The starting design is a nanobody (VHH) of 125 residues, modelled against a Lar family restriction alleviation protein from Actinoplanes, or possibly one domain of it. All structures and outcomes described here are computational predictions, not experimental measurements.

Target sequence: MGSKRGMFLSALARSIEGGAAPCPMCGKGNLRLRYVADPMSRVGYLDAWCDNCFKGVHVSRASVPDGMRFTPFGDCGEGDVPNCTTVN

Starting design: DVQLVESGGGLVNPGGSLRLSCAASGRTSSIKEMGWFRQAPGKEREFVVAIPSNGNPYDAVSLEGRFTISRDNAKNTVYLQINSLRPEDTAVYYCASARVILFDAVGEPGIYSYWGQGTLVTVSS

Structure prediction before any mutation:
């Protein structure tokens, strides 16, 4: 059995592939994603959360996929994600 | 879509070396990371090593650096070099690819979208 973090990361990967990914915790919400990254390298961090139960994961270092929107460093405060319970 | 085909498995003596290959075909421009997992009989699938398209390889610390990944971008192929083989390395080795690069989540099986059918490595007693 995978960890709650692992289930969330699997759902995150499916969401990025173009599918809607229901929250693995509550089954009701959809995953929302926010990359915050350096525009030159496209490396930064990623937050993903359920828009119903607000459980989520934080990935401290990630590369922004081609074509994916992201917030450049400096355009927002750290933690621009809703109050969420990070799963582990 | 992406297809992954492993090759190079077989029977080897302890202390020997083996090189596995994984050729990718299909929508290979979507591949952002490739890696290797293994599964021994009766055990869970275990991360071995991965290489992101824009960074250095990552390997499992418990494997003591005996496993090295390399890639040939012209062939859309990654290789797994296995050195100092031990009987406990006996497993089916799987190639996997992901469309994301999550540097602090490398090795989480769920982020890998495509998997090969596996190639068997047997290290004799």
């Amino acid at each position: 059995m995978g960890s709650k973090r692992g289930m969330f990361l699997s759902a995150l990967a499916r969401s990025i592939e173009g599918g809607a990914a229901p929250c693995p915790m509550c089954g009701k919400g959809n995953l929302r994603l926010r990359y915050v990254a350096d525009p030159m390298s496209r490396v930064g961090y990623l937050d993903a959360w359920c828009d119903n139960c607000f459980k989520g994961v934080h990935v401290s270092r990630a590369s922004v996929p081609d074509g994916m929107r992201f917030t450049p460093f400096g355009d927002c405060g750290e933690g621009d994600v809703p109050n969420c319970t990070t799963v582990n | 879509d992406v297809q992954l085909v492993e090759s190079g498995g077989g029977l080897v003596n302890p202390g020997g070396s083996l090189r596995l290959s994984c050729a990718a075909s299909g929508r290979t421009s979507s591949i952002k990371e490739m890696g290797w997992f293994r599964q021994a009989p009766g055990k869970e699938r275990e991360f071995v090593v991965a290489i992101p398209s824009n960074g250095n390889p990552y390997d499992a610390v418990s494997l003591e650096g005996r496993f090295t990944i390399s890639r040939d971008n012209a062939k859309n192929t990654v290789y797994l070099q296995i050195n100092s083989l031990r009987p406990e390395d006996t497993a089916v080795y799987y190639c996997a690819s992901a469309r994301v690069i999550l540097f602090d989540a490398v090795g989480e099986p769920g982020i890998y979208s495509y998997w090969g059918q596996g190639t068997l490595v047997t290290v004799s007693s």

Residues are numbered sequentially along each chain, not by an antibody scheme. The binder sits mainly on its CDR3, which spans a target helix and a neighboring strand and loop. Along the helix, binder Glu108 and Ile111 rest on target Leu9, Val100 on Ile16 and Arg99 on Glu17, which also hydrogen-bonds to binder Ser113. Binder residues Ile101 to Asp104 follow the target from Val59 to Ser63, with backbone hydrogen bonds pairing Ile101 with Ser63 and Phe103 with Arg61. Outside CDR3, binder Lys32 forms a salt bridge with target Asp66, while Asn54 and Tyr58 hydrogen-bond to target Ser63 and Arg61, respectively.

Each mutant is built on and compared with the incumbent, the best design up to that point.

## Mutant 1: A105P/G110Y

Both substitutions lie in CDR3, where Ala105 grazes target Arg5 and Leu9, and Gly110 grazes target Ser10 and Ala13. The calculation disfavors the pair. The mutant has no reliable pose, so its contacts cannot be read. Proline may restrict the loop's backbone, or tyrosine may be too bulky so near the helix, but the two effects cannot be separated.

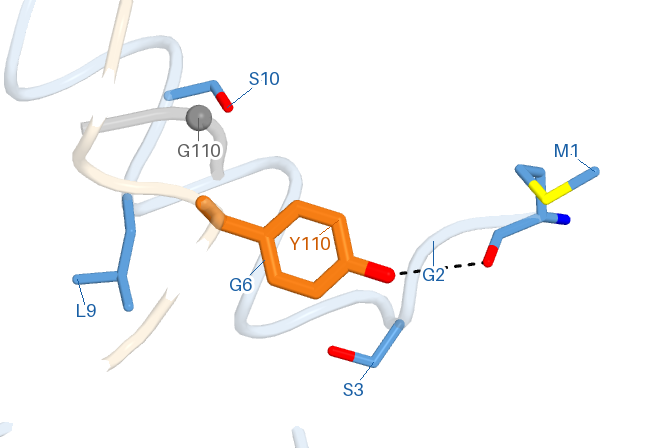
G110Y beside target Gly6, Leu9 and Ser10, with the old side chain in gray, the new one in orange and target residues in blue. These views use one predicted model apiece and draw its polar contacts as dashes; the text counts only contacts that most of the models share.

## Mutant 2: N56R

Asn56, in CDR2, has no persistent contact with the target. Its replacement leaves the result essentially unchanged, and the starting design remains the incumbent. Arginine finds no steady partner either, which probably explains why the added length and charge matter so little.

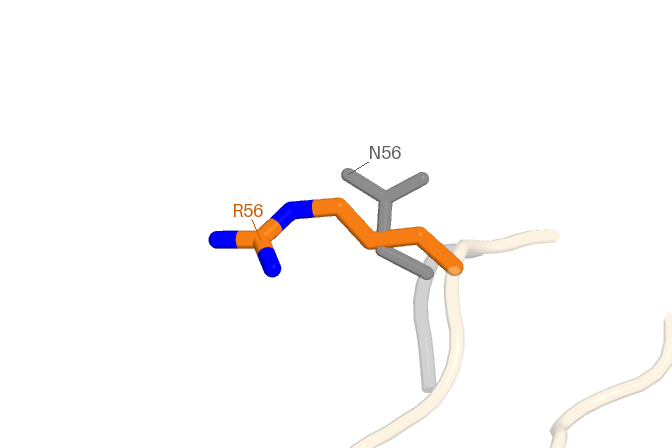
N56R, with no target residue near enough to be drawn.

## Mutant 3: L102I

Leu102, in CDR3, lies against Val59 of the target strand. The substitution is disfavored by the calculation, and no dependable pose emerges. Isoleucine is about as hydrophobic as leucine but branches closer to the backbone, so the result suggests that shape matters here as well as nonpolar character.

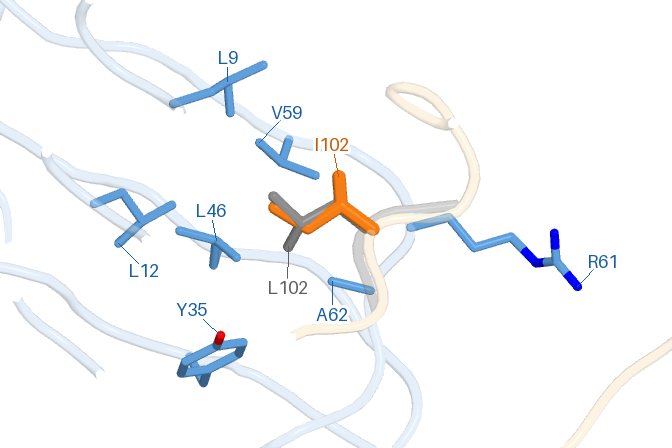
L102I among target Leu9, Leu12, Tyr35, Leu46 and Val59.

## Mutant 4: N54R

Asn54, in CDR2, hydrogen-bonds to Ser63 in the target loop. The calculation is indifferent to the change, which is not retained. Arginine also bonds to Ser63, so one polar side chain appears simply to stand in for another.

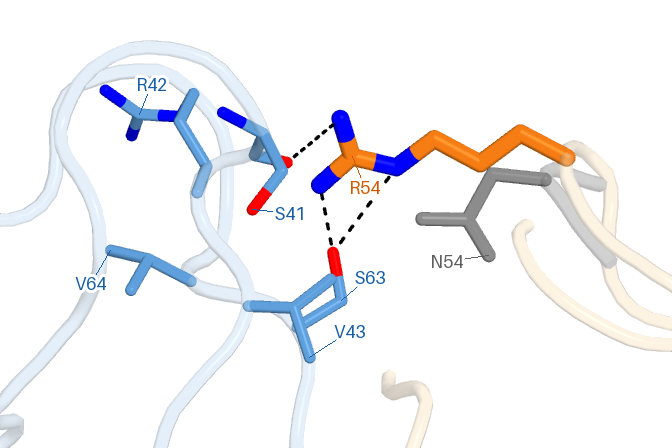
N54R near target Ser41, Arg42, Val43 and Ser63.

## Mutant 5: I111Y/S113N

These CDR3 positions face the helix, with Ile111 against target Leu9 and Ser113 hydrogen-bonded to target Glu17. Together the substitutions are disfavored, and the binder cannot be placed with confidence. Both enlarge a side chain and could crowd the helix, although either might be responsible alone.

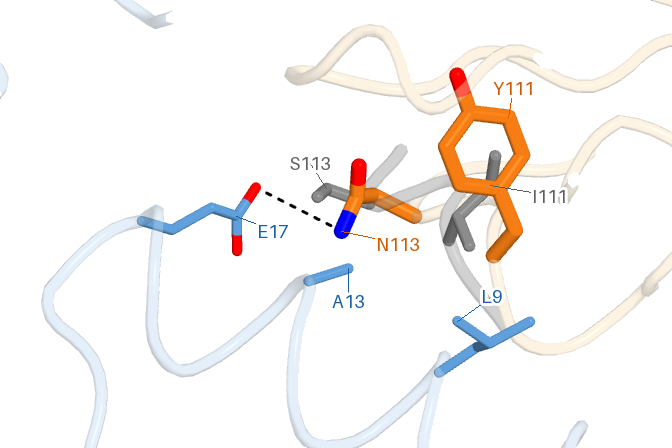
I111Y/S113N alongside target Leu9, Ala13 and Glu17.

## Mutant 6: S113G

This substitution removes the hydroxyl of binder Ser113, the residue that hydrogen-bonds to target Glu17. Mutant and incumbent come out about level, and serine stays. Glycine only brushes Glu17, implying that the bond contributes little in the starting design, perhaps because water can satisfy the same groups.

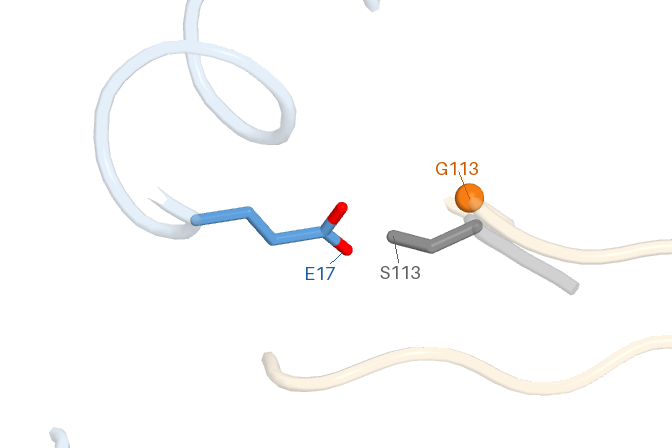
S113G opposite target Glu17.

## Mutant 7: F103L/I111L

In CDR3, Phe103 lies against target Val43, Arg61 and Ala62 and shares a backbone hydrogen bond with Arg61, while Ile111 touches target Leu9. The calculation disfavors this mutant and yields no trustworthy pose. Leucine may cover the target loop less well than a flat aromatic ring, but the altered branching at position 111 could also account for the result.

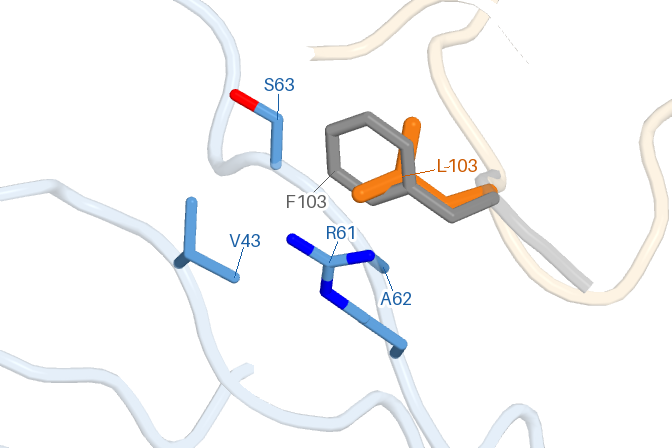
F103L with target Val43, Arg61, Ala62 and Ser63.

## Mutant 8: L102F/A105F

Two aromatic rings enter CDR3, where Leu102 contacts target Val59 and Ala105 only skims target Arg5 and Leu9. The pair is favored by the calculation and becomes the incumbent.

Phe102 reaches target Leu9, Leu12, Ile16, Leu46 and Val59, a hydrophobic patch shared by helix and strands. Phe105 lies against target Arg5, Leu9 and Val59. Nearby, binder Val100 gains contact with target Ala13, and Asp104 adds hydrogen bonds to target Ser60 and the Arg61 backbone. Binder Phe103 and Ile111 lose their packing against target Val43 and Leu9, respectively. Fuller burial of nonpolar surface is the likely benefit, though neither ring can be credited individually.

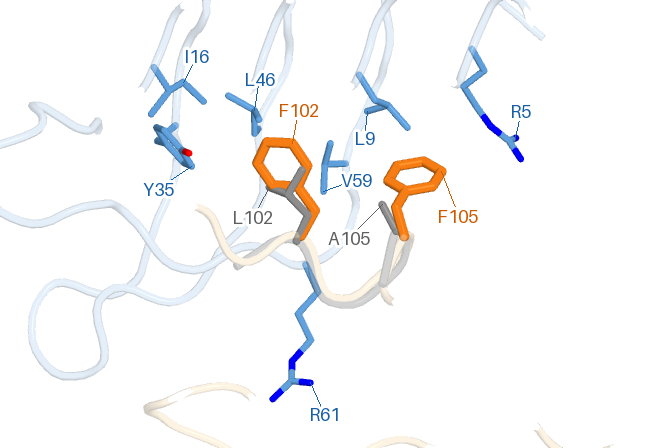
L102F/A105F among target Arg5, Leu9, Ile16, Leu46 and Val59.

## Mutant 9: R27N/N56R

Neither Arg27 in CDR1 nor Asn56 in CDR2 touches the target consistently. The calculation favors the combination, and both substitutions join the two phenylalanines in the incumbent. The new residues also lack steady contacts, so the interface does not explain the gain. N56R alone was neutral, which hints at a role for R27N, but that comparison was made on a different background.

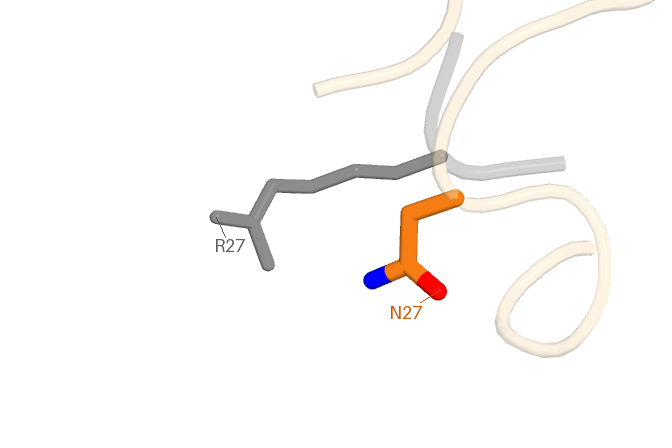
R27N, with no target residue close enough to appear.

## Mutant 10: G110T

In the incumbent, the backbone of CDR3 residue Gly110 hydrogen-bonds to Ser10 and Arg14 of the target helix. Threonine here is strongly disfavored, and the pose becomes uncertain. Glycine probably permits a close approach or a backbone conformation that a branched side chain cannot accommodate. The earlier mutant containing G110Y is consistent with this reading, although it also carried A105P.

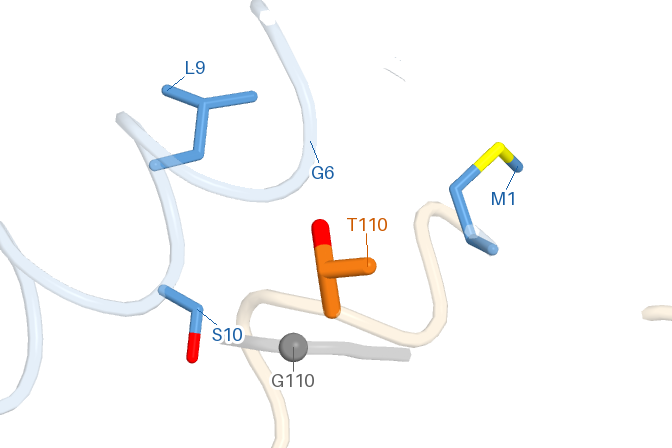
G110T next to target Met1, Gly6, Leu9 and Ser10.

## Mutant 11: F105W/S113D

Binder Phe105 covers target Arg5, Leu9 and Val59, and Ser113 now hydrogen-bonds to both Arg14 and Glu17 of the target. The calculation disfavors the double substitution by a wide margin. Tryptophan keeps the same partners as phenylalanine, whereas Asp113 loses the hydrogen bonds and makes only glancing contact with Arg14. Repulsion between the aspartate and Glu17 is a plausible cause, but a poor fit of the larger ring cannot be excluded.

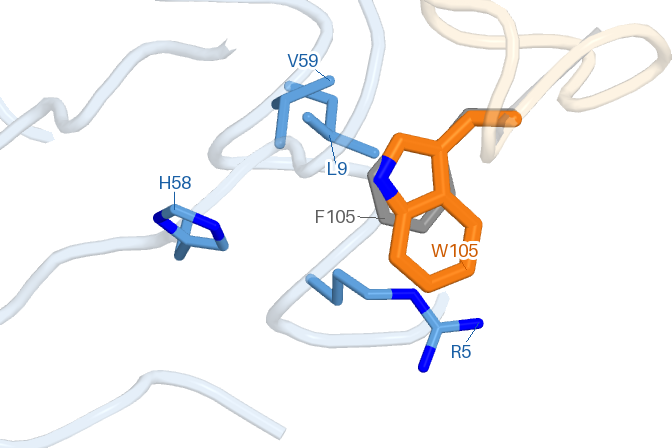
F105W against target Arg5, Leu9, His58 and Val59.

## Mutant 12: Y58F/D104G

Tyr58, in CDR2, is only marginally in contact with target Arg61 in the incumbent. Asp104, in CDR3, rests on target Val59 and Ser60 and hydrogen-bonds to Ser60 and to the backbone of Ser60 and Arg61. This mutant is disfavored. Neither new residue keeps a steady contact with the target. Loss of the aspartate's polar network seems the likelier cause, and glycine may also loosen the loop, but neither substitution is tested alone.

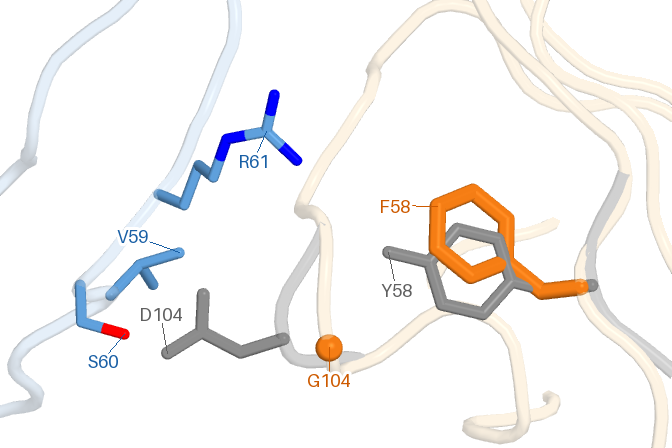
Y58F/D104G near target Val59, Ser60 and Arg61.

## Mutant 13: S113I

A branched hydrophobic residue replaces binder Ser113, the hydrogen-bonding partner of target Arg14 and Glu17. The calculation disfavors it. Ile113 leans on target Ala13 and Arg14 without those bonds, and binder Phe102 loses contact with target Ile16. Since glycine was tolerated here in the starting design, the penalty may owe more to bulk that shifts CDR3 than to the missing hydroxyl.

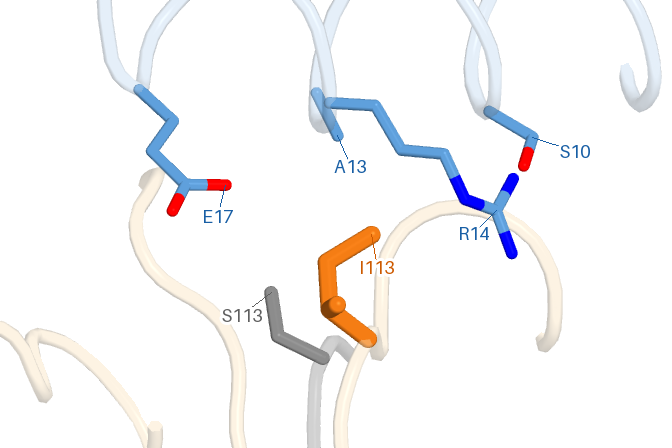
S113I facing target Ser10, Ala13, Arg14 and Glu17.

## Mutant 14: G107F

Gly107 lies within CDR3 but makes no lasting contact with the target. Phenylalanine at this position is strongly favored by the calculation and is carried forward. The ring has no steady target contact either, so direct packing does not account for the improvement. Replacing a flexible glycine may help hold the loop in a suitable conformation, but this is conjecture.

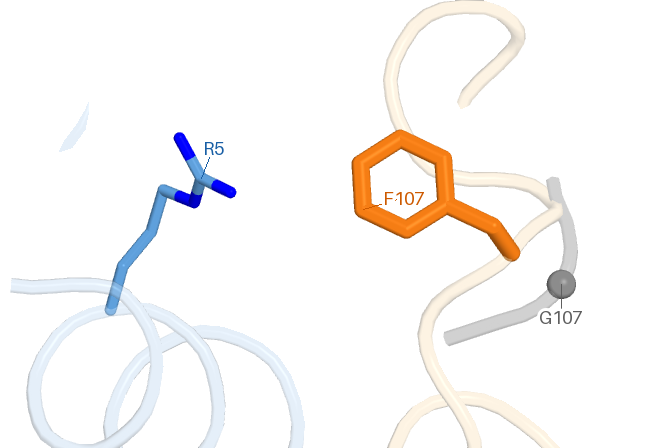
G107F in the vicinity of target Arg5.

## Mutant 15: F102L/F105M

Aliphatic side chains replace binder Phe102, which spans target Leu9, Leu12, Ile16, Leu46 and Val59, and Phe105, which meets target Arg5, Leu9 and Val59. The result is heavily disfavored.

Leu102 retains only Ile16 and Val59, and Met105 keeps Leu9 and Val59 but not Arg5. The salt bridge from binder Lys32 to target Asp66 disappears, as do hydrogen bonds from Asp104 to target Ser60 and from Gly110 to target Arg14. A new salt bridge between binder Arg99 and target Glu17, and contact between Phe103 and target Ser63, evidently do not compensate. The rings, taken together, seem both to fill the hydrophobic patch and to position the surrounding polar contacts.

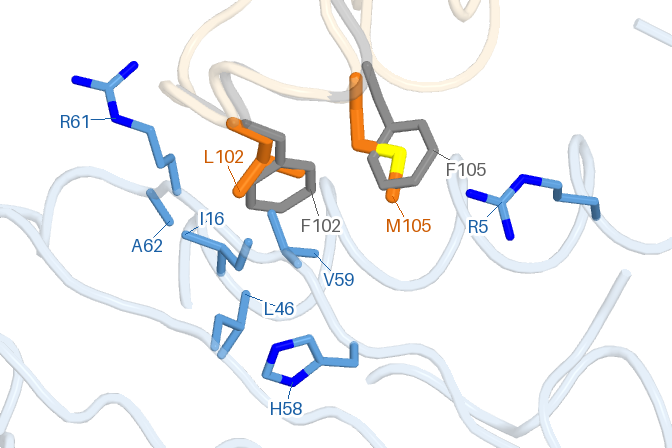
F102L/F105M among target Arg5, Ile16, Leu46, His58 and Val59.

## Mutant 16: F102R

This substitution puts a charged side chain in place of binder Phe102, which sits among target Leu9, Leu12, Ile16, Leu46 and Val59. The calculation strongly disfavors it and finds no convincing pose. Burying a guanidinium group among nonpolar residues is probably costly, in keeping with a site that suits a large hydrophobic ring.

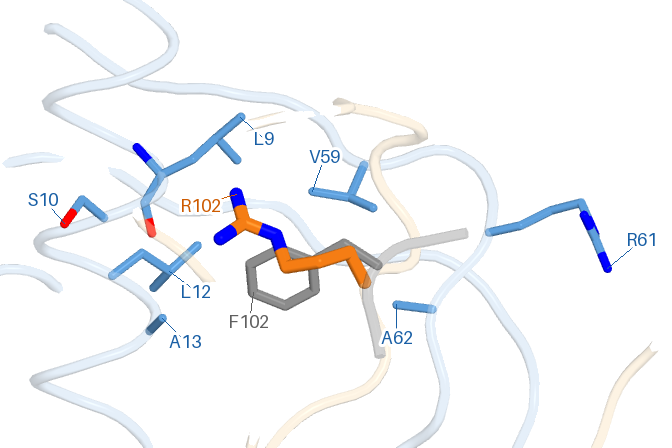
F102R laid onto the earlier design's pose, with target Leu9, Leu12, Ala13 and Val59.

## The final design and what the target prefers

The best design overall is mutant 14, which carries R27N/N56R/L102F/A105F/G107F. It is strongly favored over the starting design, and its interface is predicted with confidence.

Final design: DVQLVESGGGLVNPGGSLRLSCAASGNTSSIKEMGWFRQAPGKEREFVVAIPSNGRPYDAVSLEGRFTISRDNAKNTVYLQINSLRPEDTAVYYCASARVIFFDFVFEPGIYSYWGQGTLVTVSS

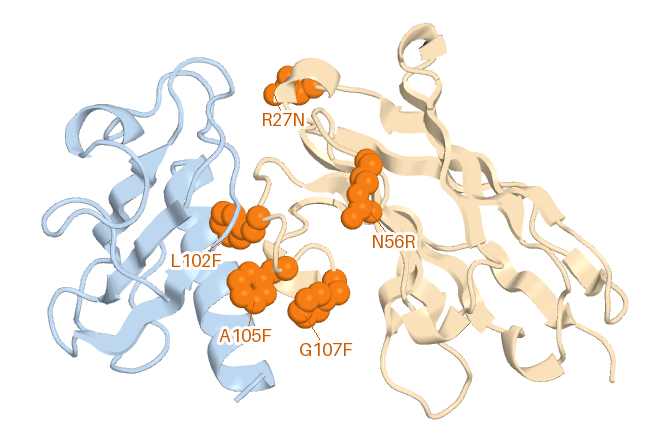
The whole final complex, with the target in pale blue, the binder in pale orange and side chains that differ from the start as orange spheres.

The predictions favor a binder whose CDR3 covers the hydrophobic patch between the target's helix and strands. Phenylalanines at binder positions 102 and 105 do this as a pair, flanked by Val100 on target Ala13 and Ile16 and by Phe103 on target Val43, Arg61 and Ala62. Isoleucine or arginine at 102 is best avoided, as is exchanging both rings for aliphatic residues.

Around this core, the preferred design keeps the backbone pairing of Ile101 and Phe103 with the target loop, the hydrogen bonds of Asp104 to target Ser60 and Arg61, and the salt bridge from Lys32 to target Asp66. Beside the helix, the predictions favor small residues: glycine at 110 and serine at 113, where glycine was also tolerated early on. Branched side chains at either position are disfavored. Binder position 54 accepts asparagine or arginine as a partner for target Ser63. The calculation also favors Phe107 and the combination of Asn27 with Arg56, although none of these residues touches the target steadily and their benefit remains unexplained.